Biochemist: The target is an excisionase family DNA-binding protein from Novosphingobium: MTYKGPDKIEPAYGDVRTTCARYGWGKTLTYELLRDQKIRAVKCGRKTLIEFASVEEYLTTLPTFGRGQAGS

The starting antibody Fv, numbered sequentially along each chain, is: VH: EVQLQQSGPELVQPGASVKISCKTSGYNFTSYMMHWVKQSHGKSLEWIGGIQPFIGFASYKQSFKDKATLTVDKSSSTAYMELNSLTSEDSAVYYCATYGPKYWGQGTLVTVSA VL: DILLTQSPAILSVSPGERVSFSCRASQSIDDDLHWFQQRINGSPRLLIEYASELESGIPSRFSGSGSGTDFTLTINSVESEDIADYYCQQDEDLPYTFGSGTKLEIK

Backbone model:
Amino acid sequence: MTYKGPDKIEPAYGDVRTTCARYGWGKTLTYELLRDQKIRAVKCGRKTLIEFASVEEYLTTLPTFGRGQAGS
Amino acid sequence: EVQLQQSGPELVQPGASVKISCKTSGYNFTSYMMHWVKQSHGKSLEWIGGIQPFIGFASYKQSFKDKATLTVDKSSSTAYMELNSLTSEDSAVYYCATYGPKYWGQGTLVTVSA
Amino acid sequence: DILLTQSPAILSVSPGERVSFSCRASQSIDDDLHWFQQRINGSPRLLIEYASELESGIPSRFSGSGSGTDFTLTINSVESEDIADYYCQQDEDLPYTFGSGTKLEIK
């Protein structure tokens, strides 16, 4: 398989394992946030796909946001 | 091939600060949390914290909140950890790790001499 | 914090023997238990992901089993290059935690 395009487009959704790897938290917190409607997901067949933008929105509301903020 | 290349060993005085770099290649740097792990002499591995390079969000284990500061430079695909106010208890090997963490740097030895 | 208890601290076996490493979690972590090998002067190397999923490039003599609180890493025929420390790690909940390790020695 040959990949030819740039890999600049960030994925919009991911399953629970991918979300944990991406944002550095565990499955317990992820399901708690889904249950409490703090983050959003869609169903794709039997899969639960978490909307990354909703995770990022949630993170900006936390009192610790900005500590260790990335520099470029 | 995924590579995480850490900066070299540090020998520092108590009270100093050190900044360790972790230069990455072979994967999408912004797609995954970068984790930092301390390994003290005597083999314990301890998660320090992590930073998501796309949005700049960092989380820390409580015991490291006032010790470590995590930053990234997206343009060079490099993560950094600064350790402040060093004491002999901070002497350890420090690793960066990503992708879950599946990929690890080679480690950076920090020695704080009396 | 989720405590991971590894036992024994040291395993000493002959080449070709079957060996098993134990890891117990202080609460259920489902299958969010991962196994790492660390050779002397080396970085941790992922062997098993999610309790039983063998990582690409890891020899098939390694296997993992368990769920909930009790987990096992097995080497079905130990080779000399397997001399290392072995750690379990959980990512079910923050902070991520590691076991204290089991050292494998070859007689």
């Amino acid at each position: 398989m040959t990949y030819k395009g740039p890999d600049k487009i960030e994925p919009a959704y991911g399953d629970v394992r991918t979300t944990c790897a991406r944002y550095g938290w565990g499955k317990t917190l992820t399901y708690e946030l889904l249950r409490d409607q703090k983050i959003r997901a869609v169903k794709c067949g039997r899969k639960t796909l978490i909307e990354f933008a909703s995770v990022e929105e949630y993170l900006t509301t936390l009192p610790t946001f900005g500590r260790g903020q990335a520099g470029s | 091939e995924v590579q995480l290349q850490q900066s070299g060993p540090e020998l520092v005085q108590p009270g100093a600060s050190v900044k360790i770099s972790c230069k990455t290649s072979g994967y999408n740097f912004t797609s995954y949390m970068m984790h930092w792990v301390k390994q003290s002499h005597g083999k314990s591995l301890e998660w320090i914290g992590g930073i998501q390079p796309f949005i700049g969000f960092a989380s820390y284990k409580q015991s490291f909140k006032d010790k470590a500061t995590l930053t990234v430079d997206k343009s060079s695909s490099t993560a950094y950890m600064e350790l402040n106010s060093l004491t002999s208890e901070d002497s350890a090997v420090y690793y960066c790790a990503t992708y879950g963490p599946k990929y690890w740097g080679q480690g950076t030895l920090v020695t704080v001499s009396a | 914090d989720i405590l991971l208890t590894q036992s024994p601290a040291i395993l000493s076996v002959s080449p070709g023997e079957r060996v098993s490493f134990s890891c117990r979690a202080s609460q259920s972590i489902d299958d969010d238990l991962h196994w790492f090998q660390q050779r002397i002067n080396g970085s941790p190397r992922l062997l098993i992901e999610y309790a039983s999923e063998l990582e690409s490039g890891i020899p098939s003599r390694f296997s993992g089993s368990g769920s909930g609180t009790d987990f096992t890493l097995t080497i079905n025929s130990v080779e000399s290059e397997d001399i290392a420390d072995y750690y379990c790690q959980q990512d079910e909940d923050l902070p991520y935690t590691f076991g204290s390790g089991t050292k494998l020695e070859i007689k």

Structural biologist: All the structures, and all the verdicts on binding, are computed rather than measured.

Biochemist: The first round is heavy-chain F54G with light-chain D32E. F54 rests against target E10 and E56, and D32 forms a salt bridge with target K27. Does the variant bind more tightly?

Structural biologist: No, predicted binding is essentially unchanged. G54 loses those contacts, and E32 touches K27 without the bridge. Light-chain D30 and D31 each lose a bridge too, so the contacts don't explain the tie.

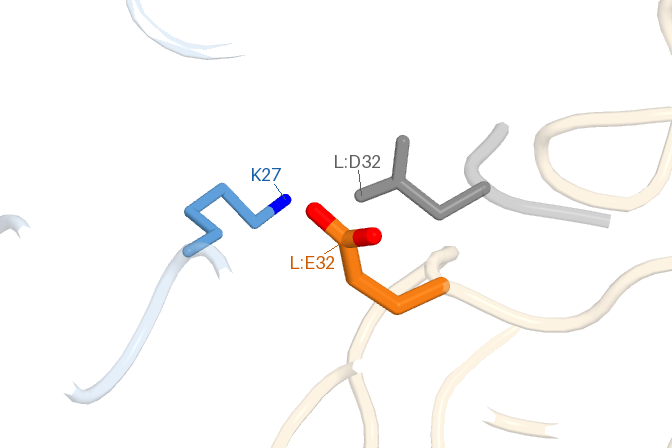
Light-chain D32E beside target K27, with the old side chain gray, the new one orange and target residues blue. Only one of the repeated predictions is pictured each time, with dashes for its possible hydrogen bonds; the text goes by what most predictions agree on, which may be fewer bonds.

Biochemist: Next is light-chain D30E/D31E/D32Y. All three aspartates pair with target K27, and D31 also with R17. How does predicted affinity change?

Structural biologist: It holds steady. The binder repositions, with E30 bridging to K27, E31 to R17, and Y32 lying against K27. One acidic partner for each positive charge may suffice.

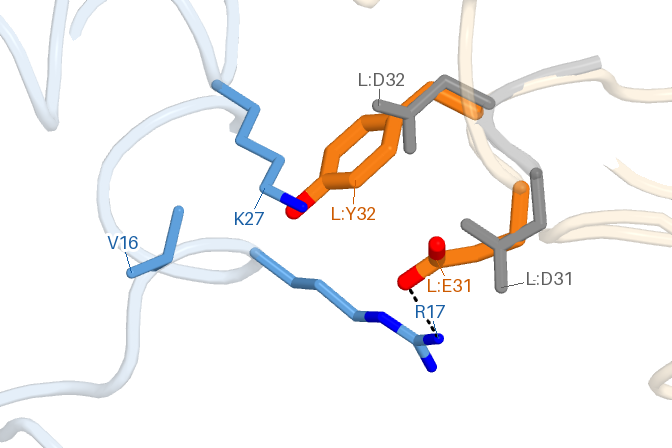
Light-chain D32Y and D31E with target V16, R17 and K27.

Biochemist: Evaluate heavy-chain Y32F with light-chain D32E. The tyrosine contacts target A21, and the aspartate pairs with target K27.

Structural biologist: There is no discernible effect on predicted affinity. F32 still meets A21, suggesting the hydroxyl is dispensable. E32 again touches K27 without bridging.

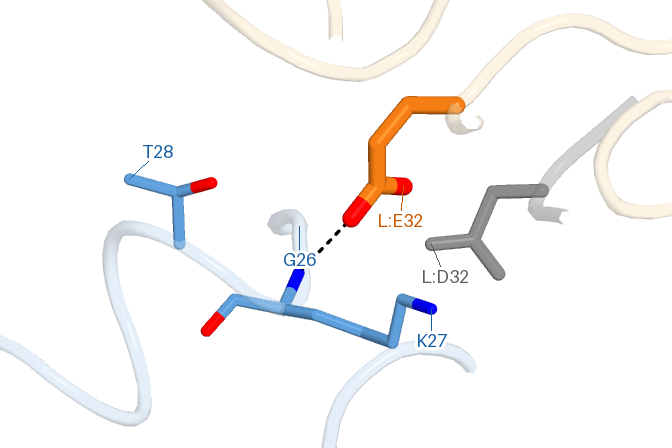
Light-chain D32E with target G26, K27 and T28.

Biochemist: What happens with heavy-chain Q52L and light-chain L94R? Q52 hydrogen-bonds to the backbone of target R22 and touches Y23, while L94 leans on target W25.

Structural biologist: Predicted binding stays roughly level. In a shifted pose, L52 keeps the Y23 contact and R94 hydrogen-bonds to the target backbone at Y23 and G24. Losing two light-chain salt bridges and a backbone bond to target A21 may offset that.

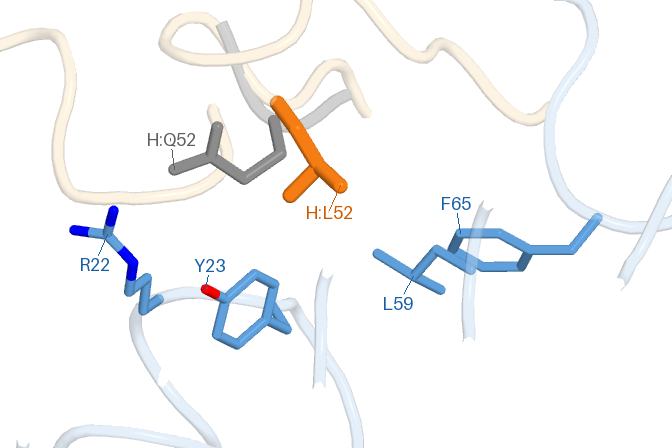
Heavy-chain Q52L with target R22, Y23, L59 and F65.

Biochemist: In heavy-chain I55Y/G100L, I55 sits against target Y23 and E56, and G100 grazes target A21. Is binding tighter?

Structural biologist: No, it is predicted to be far weaker, and the complex cannot be placed reliably. Both substitutions add bulk near target helices, so crowding is plausible, but either could be responsible.

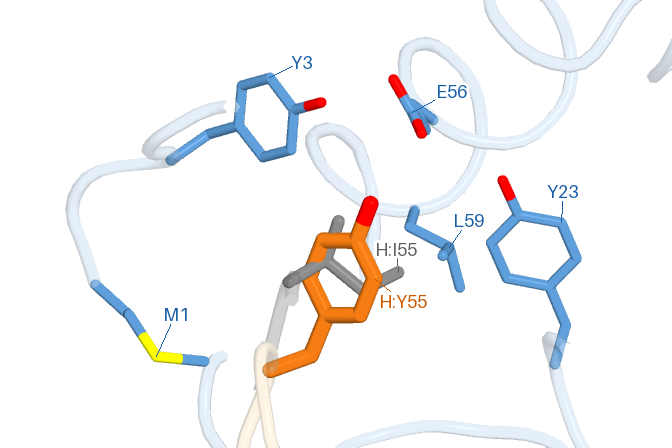
Heavy-chain I55Y with target M1, Y3, Y23, E56 and L59.

Biochemist: Take light-chain D91S/Y96F. D91 brushes target G26 and K27, and Y96 hydrogen-bonds to the backbone of target W25. Describe the change.

Structural biologist: Predicted affinity rises sharply, making this the best design so far. S91 forms a backbone-to-backbone hydrogen bond with G26, and F96 settles against target G24 and W25. This glycine-rich loop may prefer uncharged, less polar neighbors, though the two substitutions share the credit.

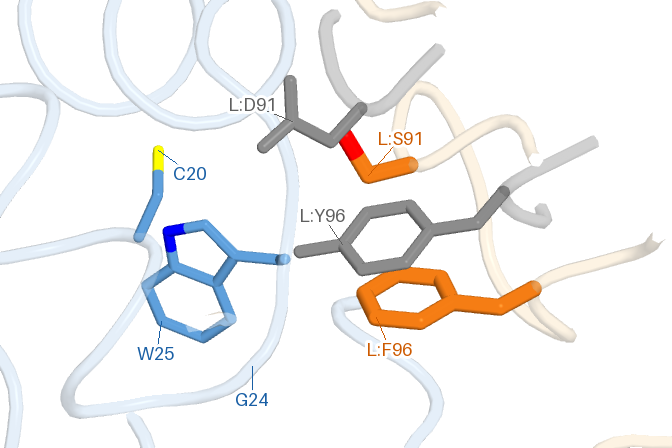
Light-chain Y96F and D91S with target C20, G24 and W25.

Biochemist: From that design, what is the effect of heavy-chain Y99F with light-chain D31F/Y50Q? Y99 skims target A21, D31 pairs with target K27, and Y50 lies against target R17 and K27.

Structural biologist: Predicted affinity decreases greatly, leaving no trustworthy arrangement. Removing both an acid and an aromatic ring from that basic patch is a plausible cause.

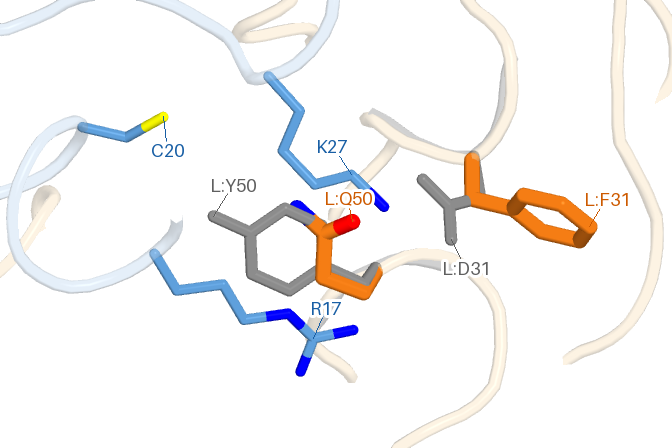
Light-chain Y50Q and D31F, laid onto the earlier design's pose, with target R17, C20 and K27.

Biochemist: What if we go with heavy-chain Q52E/S59L? Q52 touches target Y23, and S59 has no lasting contact.

Structural biologist: Predicted binding gets much weaker, again without a dependable pose. Burying a charge against Y23 could be costly, though the new leucine may contribute.

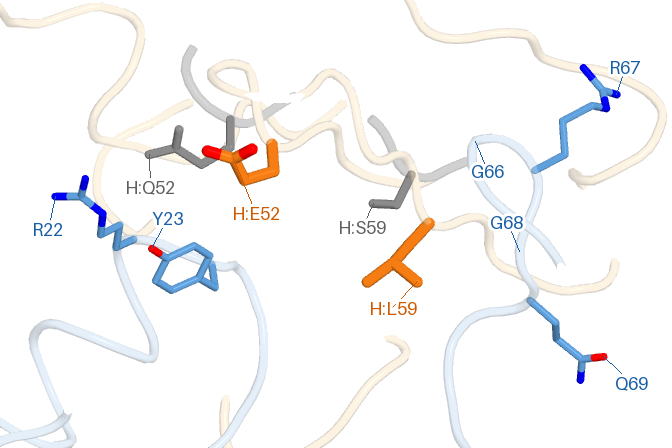
Heavy-chain Q52E and S59L with target R22, Y23 and G66 through Q69.

Biochemist: Heavy-chain Q52L with light-chain L94R returns, now alongside light-chain D91S/Y96F. Q52 contacts target Y23, and L94 only grazes target G24. Does it beat the best design so far?

Structural biologist: Yes, it is predicted to bind more tightly and is carried forward. The binder resettles, L52 spans target Y23 and L59, and R94 hydrogen-bonds to the backbone at Y23 and G24. Leucine suits that hydrophobic surface, and arginine suits exposed carbonyls. This pair was neutral earlier, perhaps because it then cost Q52's hydrogen bond and L94's contact with target W25, both already absent here.

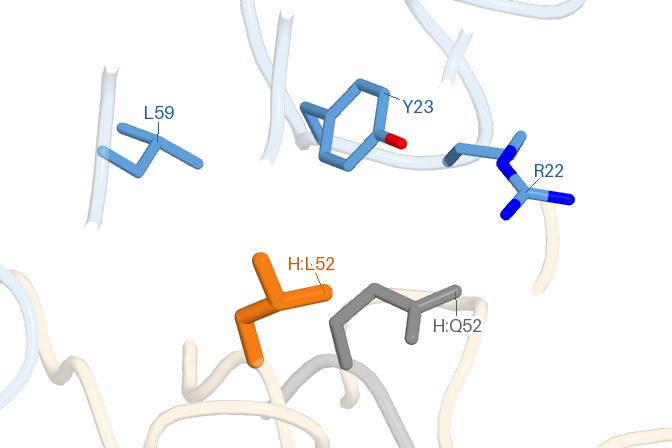
Heavy-chain Q52L with target R22, Y23 and L59.

Biochemist: How does affinity respond to light-chain D30E/Y50G? D30 bridges to target K27, and Y50 supports target R17.

Structural biologist: Predicted affinity falls. E30 hardly reaches K27, and G50 makes no stable contact, although light-chain E49 and E53 engage R17. Since E30 was tolerated in another combination, I suspect the missing ring.

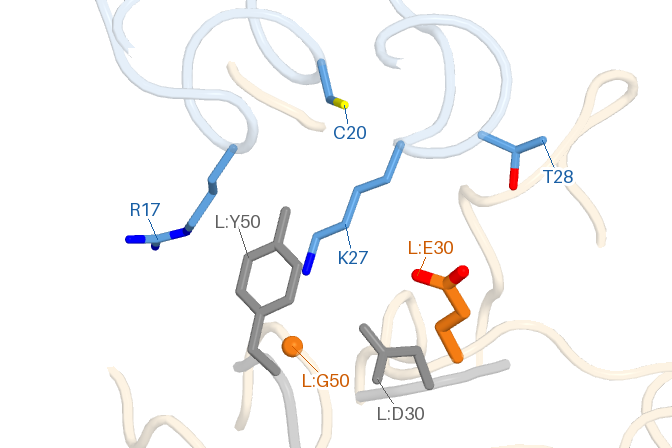
Light-chain Y50G and D30E with target R17, C20, K27 and T28.

Biochemist: Assess heavy-chain L52P/S59G with light-chain D32E. L52 covers target Y23 and L59, S59 has no regular partner, and D32 pairs with target K27.

Structural biologist: Predicted affinity decreases. The binder moves, P52 only brushes target R22, and G59 stays unengaged. E32 hydrogen-bonds to the K27 backbone, while light-chain D30 and D31 each lose a bridge. D32E appeared in neutral variants, so losing leucine's hydrophobic contacts seems the likelier cause.

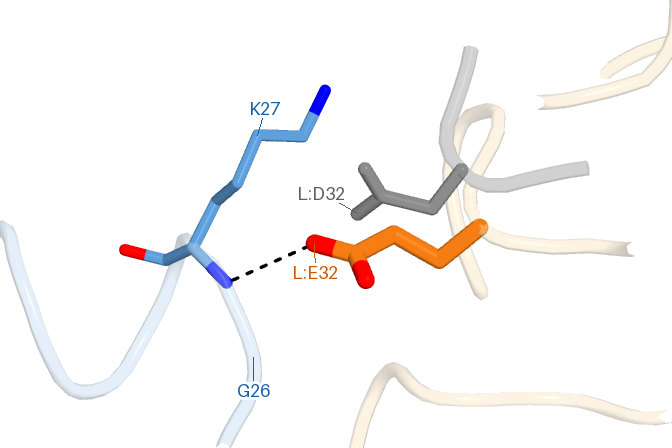
Light-chain D32E with target G26 and K27.

Biochemist: What happens with light-chain D31N/S91L? D31 bridges to target R17 and K27, and S91 now lightly touches target W25 and G26.

Structural biologist: Predicted binding gets far weaker. L91 makes a backbone bond with G26, but the pose changes, N31 disengages, and light-chain D30 and D32 lose their K27 bridges. The lost charge, the added bulk or both may disrupt the acidic cluster.

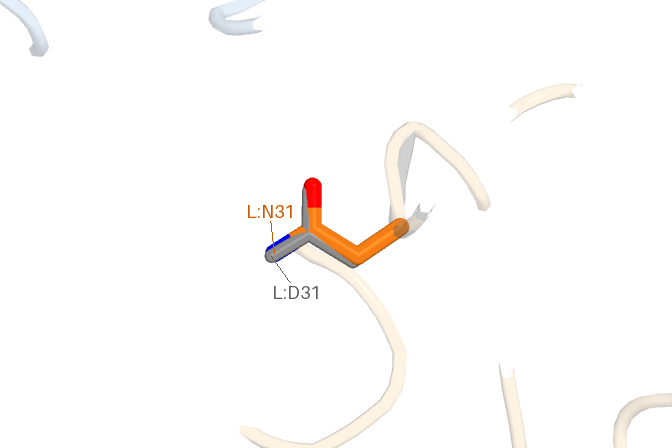
Light-chain D31N, with the old binder laid onto the new pose and no target residue near enough to draw.

Biochemist: Consider heavy-chain F57L with light-chain F96A. F57 lies against target F65 and G66, and F96 against target G24 and W25. Is this tighter?

Structural biologist: No, predicted binding is about the same. The binder shifts, L57 makes only glancing contacts, and A96 makes none that persist. Heavy-chain F54 gains target L59, which may compensate. Neither replaced ring appears indispensable.

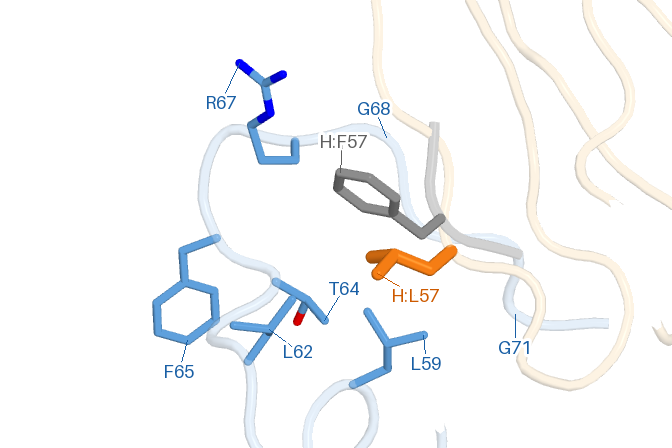
Heavy-chain F57L with target L59, L62, T64, F65, R67, G68 and G71.

Biochemist: Describe the change with heavy-chain L52A/F57M. L52 contacts target Y23 and L59, and F57 contacts target F65 and G66.

Structural biologist: Predicted affinity falls. M57 reaches L59, but A52 merely skims target R22. As with proline, a short side chain at heavy-chain 52 probably leaves the hydrophobic patch poorly covered.

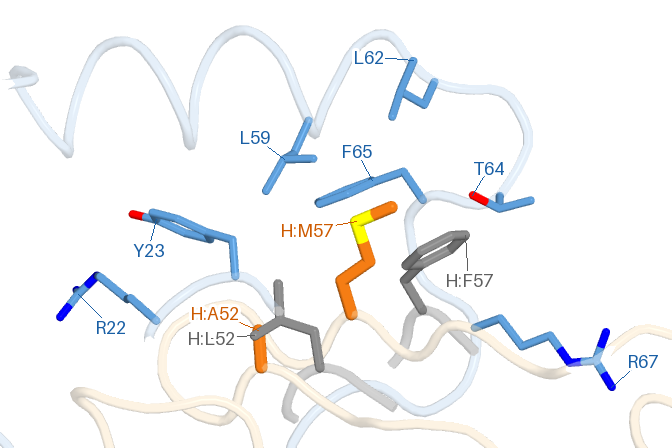
Heavy-chain F57M and L52A with target R22, Y23, L59, L62, T64, F65 and R67.

Biochemist: Evaluate light-chain Y50I/F96S. Y50 rests against target R17, and F96 against target G24 and W25.

Structural biologist: Predicted affinity decreases steeply. The binder is displaced, I50 scarcely meets R17, S96 loses contact, and light-chain D31 and D32 each lose a salt bridge. Alanine was tolerated at 96, which points toward the lost tyrosine, although serine's polarity could also hurt.

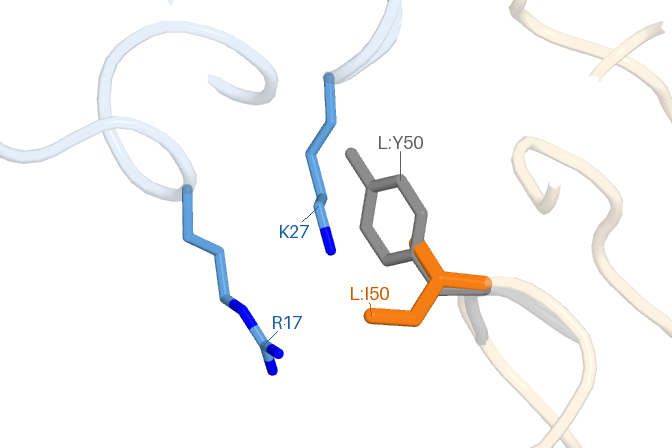
Light-chain Y50I, with the old binder laid onto the new pose, beside target R17 and K27.

Biochemist: What if we go with heavy-chain F57L/Y99F and light-chain E53D? F57 touches target F65 and G66, Y99 grazes target A21, and E53 only just meets target R17.

Structural biologist: Predicted binding improves, and this design is kept. D53 forms a salt bridge with R17, while L57 and F99 only brush target L59 and A21, respectively. Heavy-chain Y32 gains A21, and F54 gains L59. The shorter acid may align better with the arginine, but no substitution is isolated.

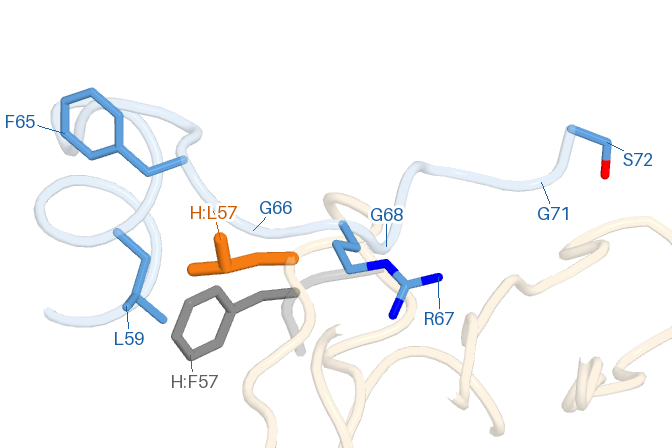
Heavy-chain F57L with target L59, F65, G66, R67, G68, G71 and S72.

Biochemist: Which design is best overall?

Structural biologist: That one, carrying heavy-chain Q52L/F57L/Y99F and light-chain E53D/D91S/L94R/Y96F. Its modelled interface is confident, and it is predicted to bind far better than the start: VH: EVQLQQSGPELVQPGASVKISCKTSGYNFTSYMMHWVKQSHGKSLEWIGGILPFIGLASYKQSFKDKATLTVDKSSSTAYMELNSLTSEDSAVYYCATFGPKYWGQGTLVTVSA VL: DILLTQSPAILSVSPGERVSFSCRASQSIDDDLHWFQQRINGSPRLLIEYASDLESGIPSRFSGSGSGTDFTLTINSVESEDIADYYCQQSEDRPFTFGSGTKLEIK

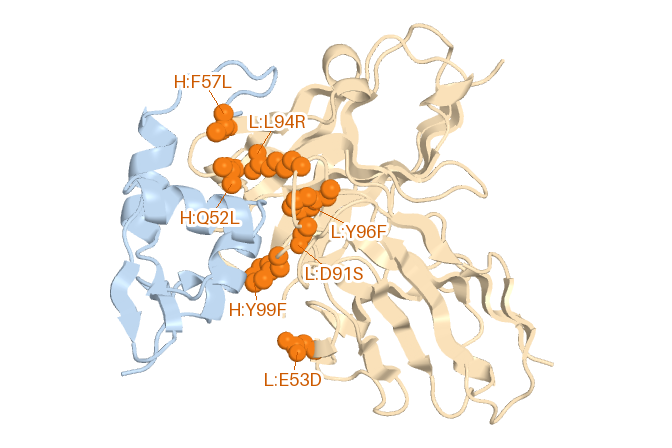
The whole final complex, with the target pale blue, the binder pale orange and side chains that differ from the start as orange spheres.

Biochemist: So what does this target want from a binder?

Structural biologist: The predictions favor acids at light-chain 30, 31, 32 and 53 around target R17 and K27, with light-chain Y50 against R17. Position 32 is flexible, having accepted tyrosine. For the target's Y23 to G26 stretch, they favor a small neutral residue at light-chain 91, arginine at 94 to bond with the backbone, and a nonpolar residue at 96.

Target Y23 and L59 suit leucine at heavy-chain 52, with hydrophobic F54 and I55 alongside. Heavy-chain Y32 and M33 hold target A21 through G24, heavy-chain N28 and S31 hydrogen-bond to target E10, and light-chain E92 to target T28.

The predictions argue against removing the charge at light-chain 31 or the ring at light-chain 50, putting a short or acidic residue at heavy-chain 52, and enlarging heavy-chain 55 and 100 together. Each of those lessons is an inference from combined substitutions, and a pair that does nothing in one background may help in another.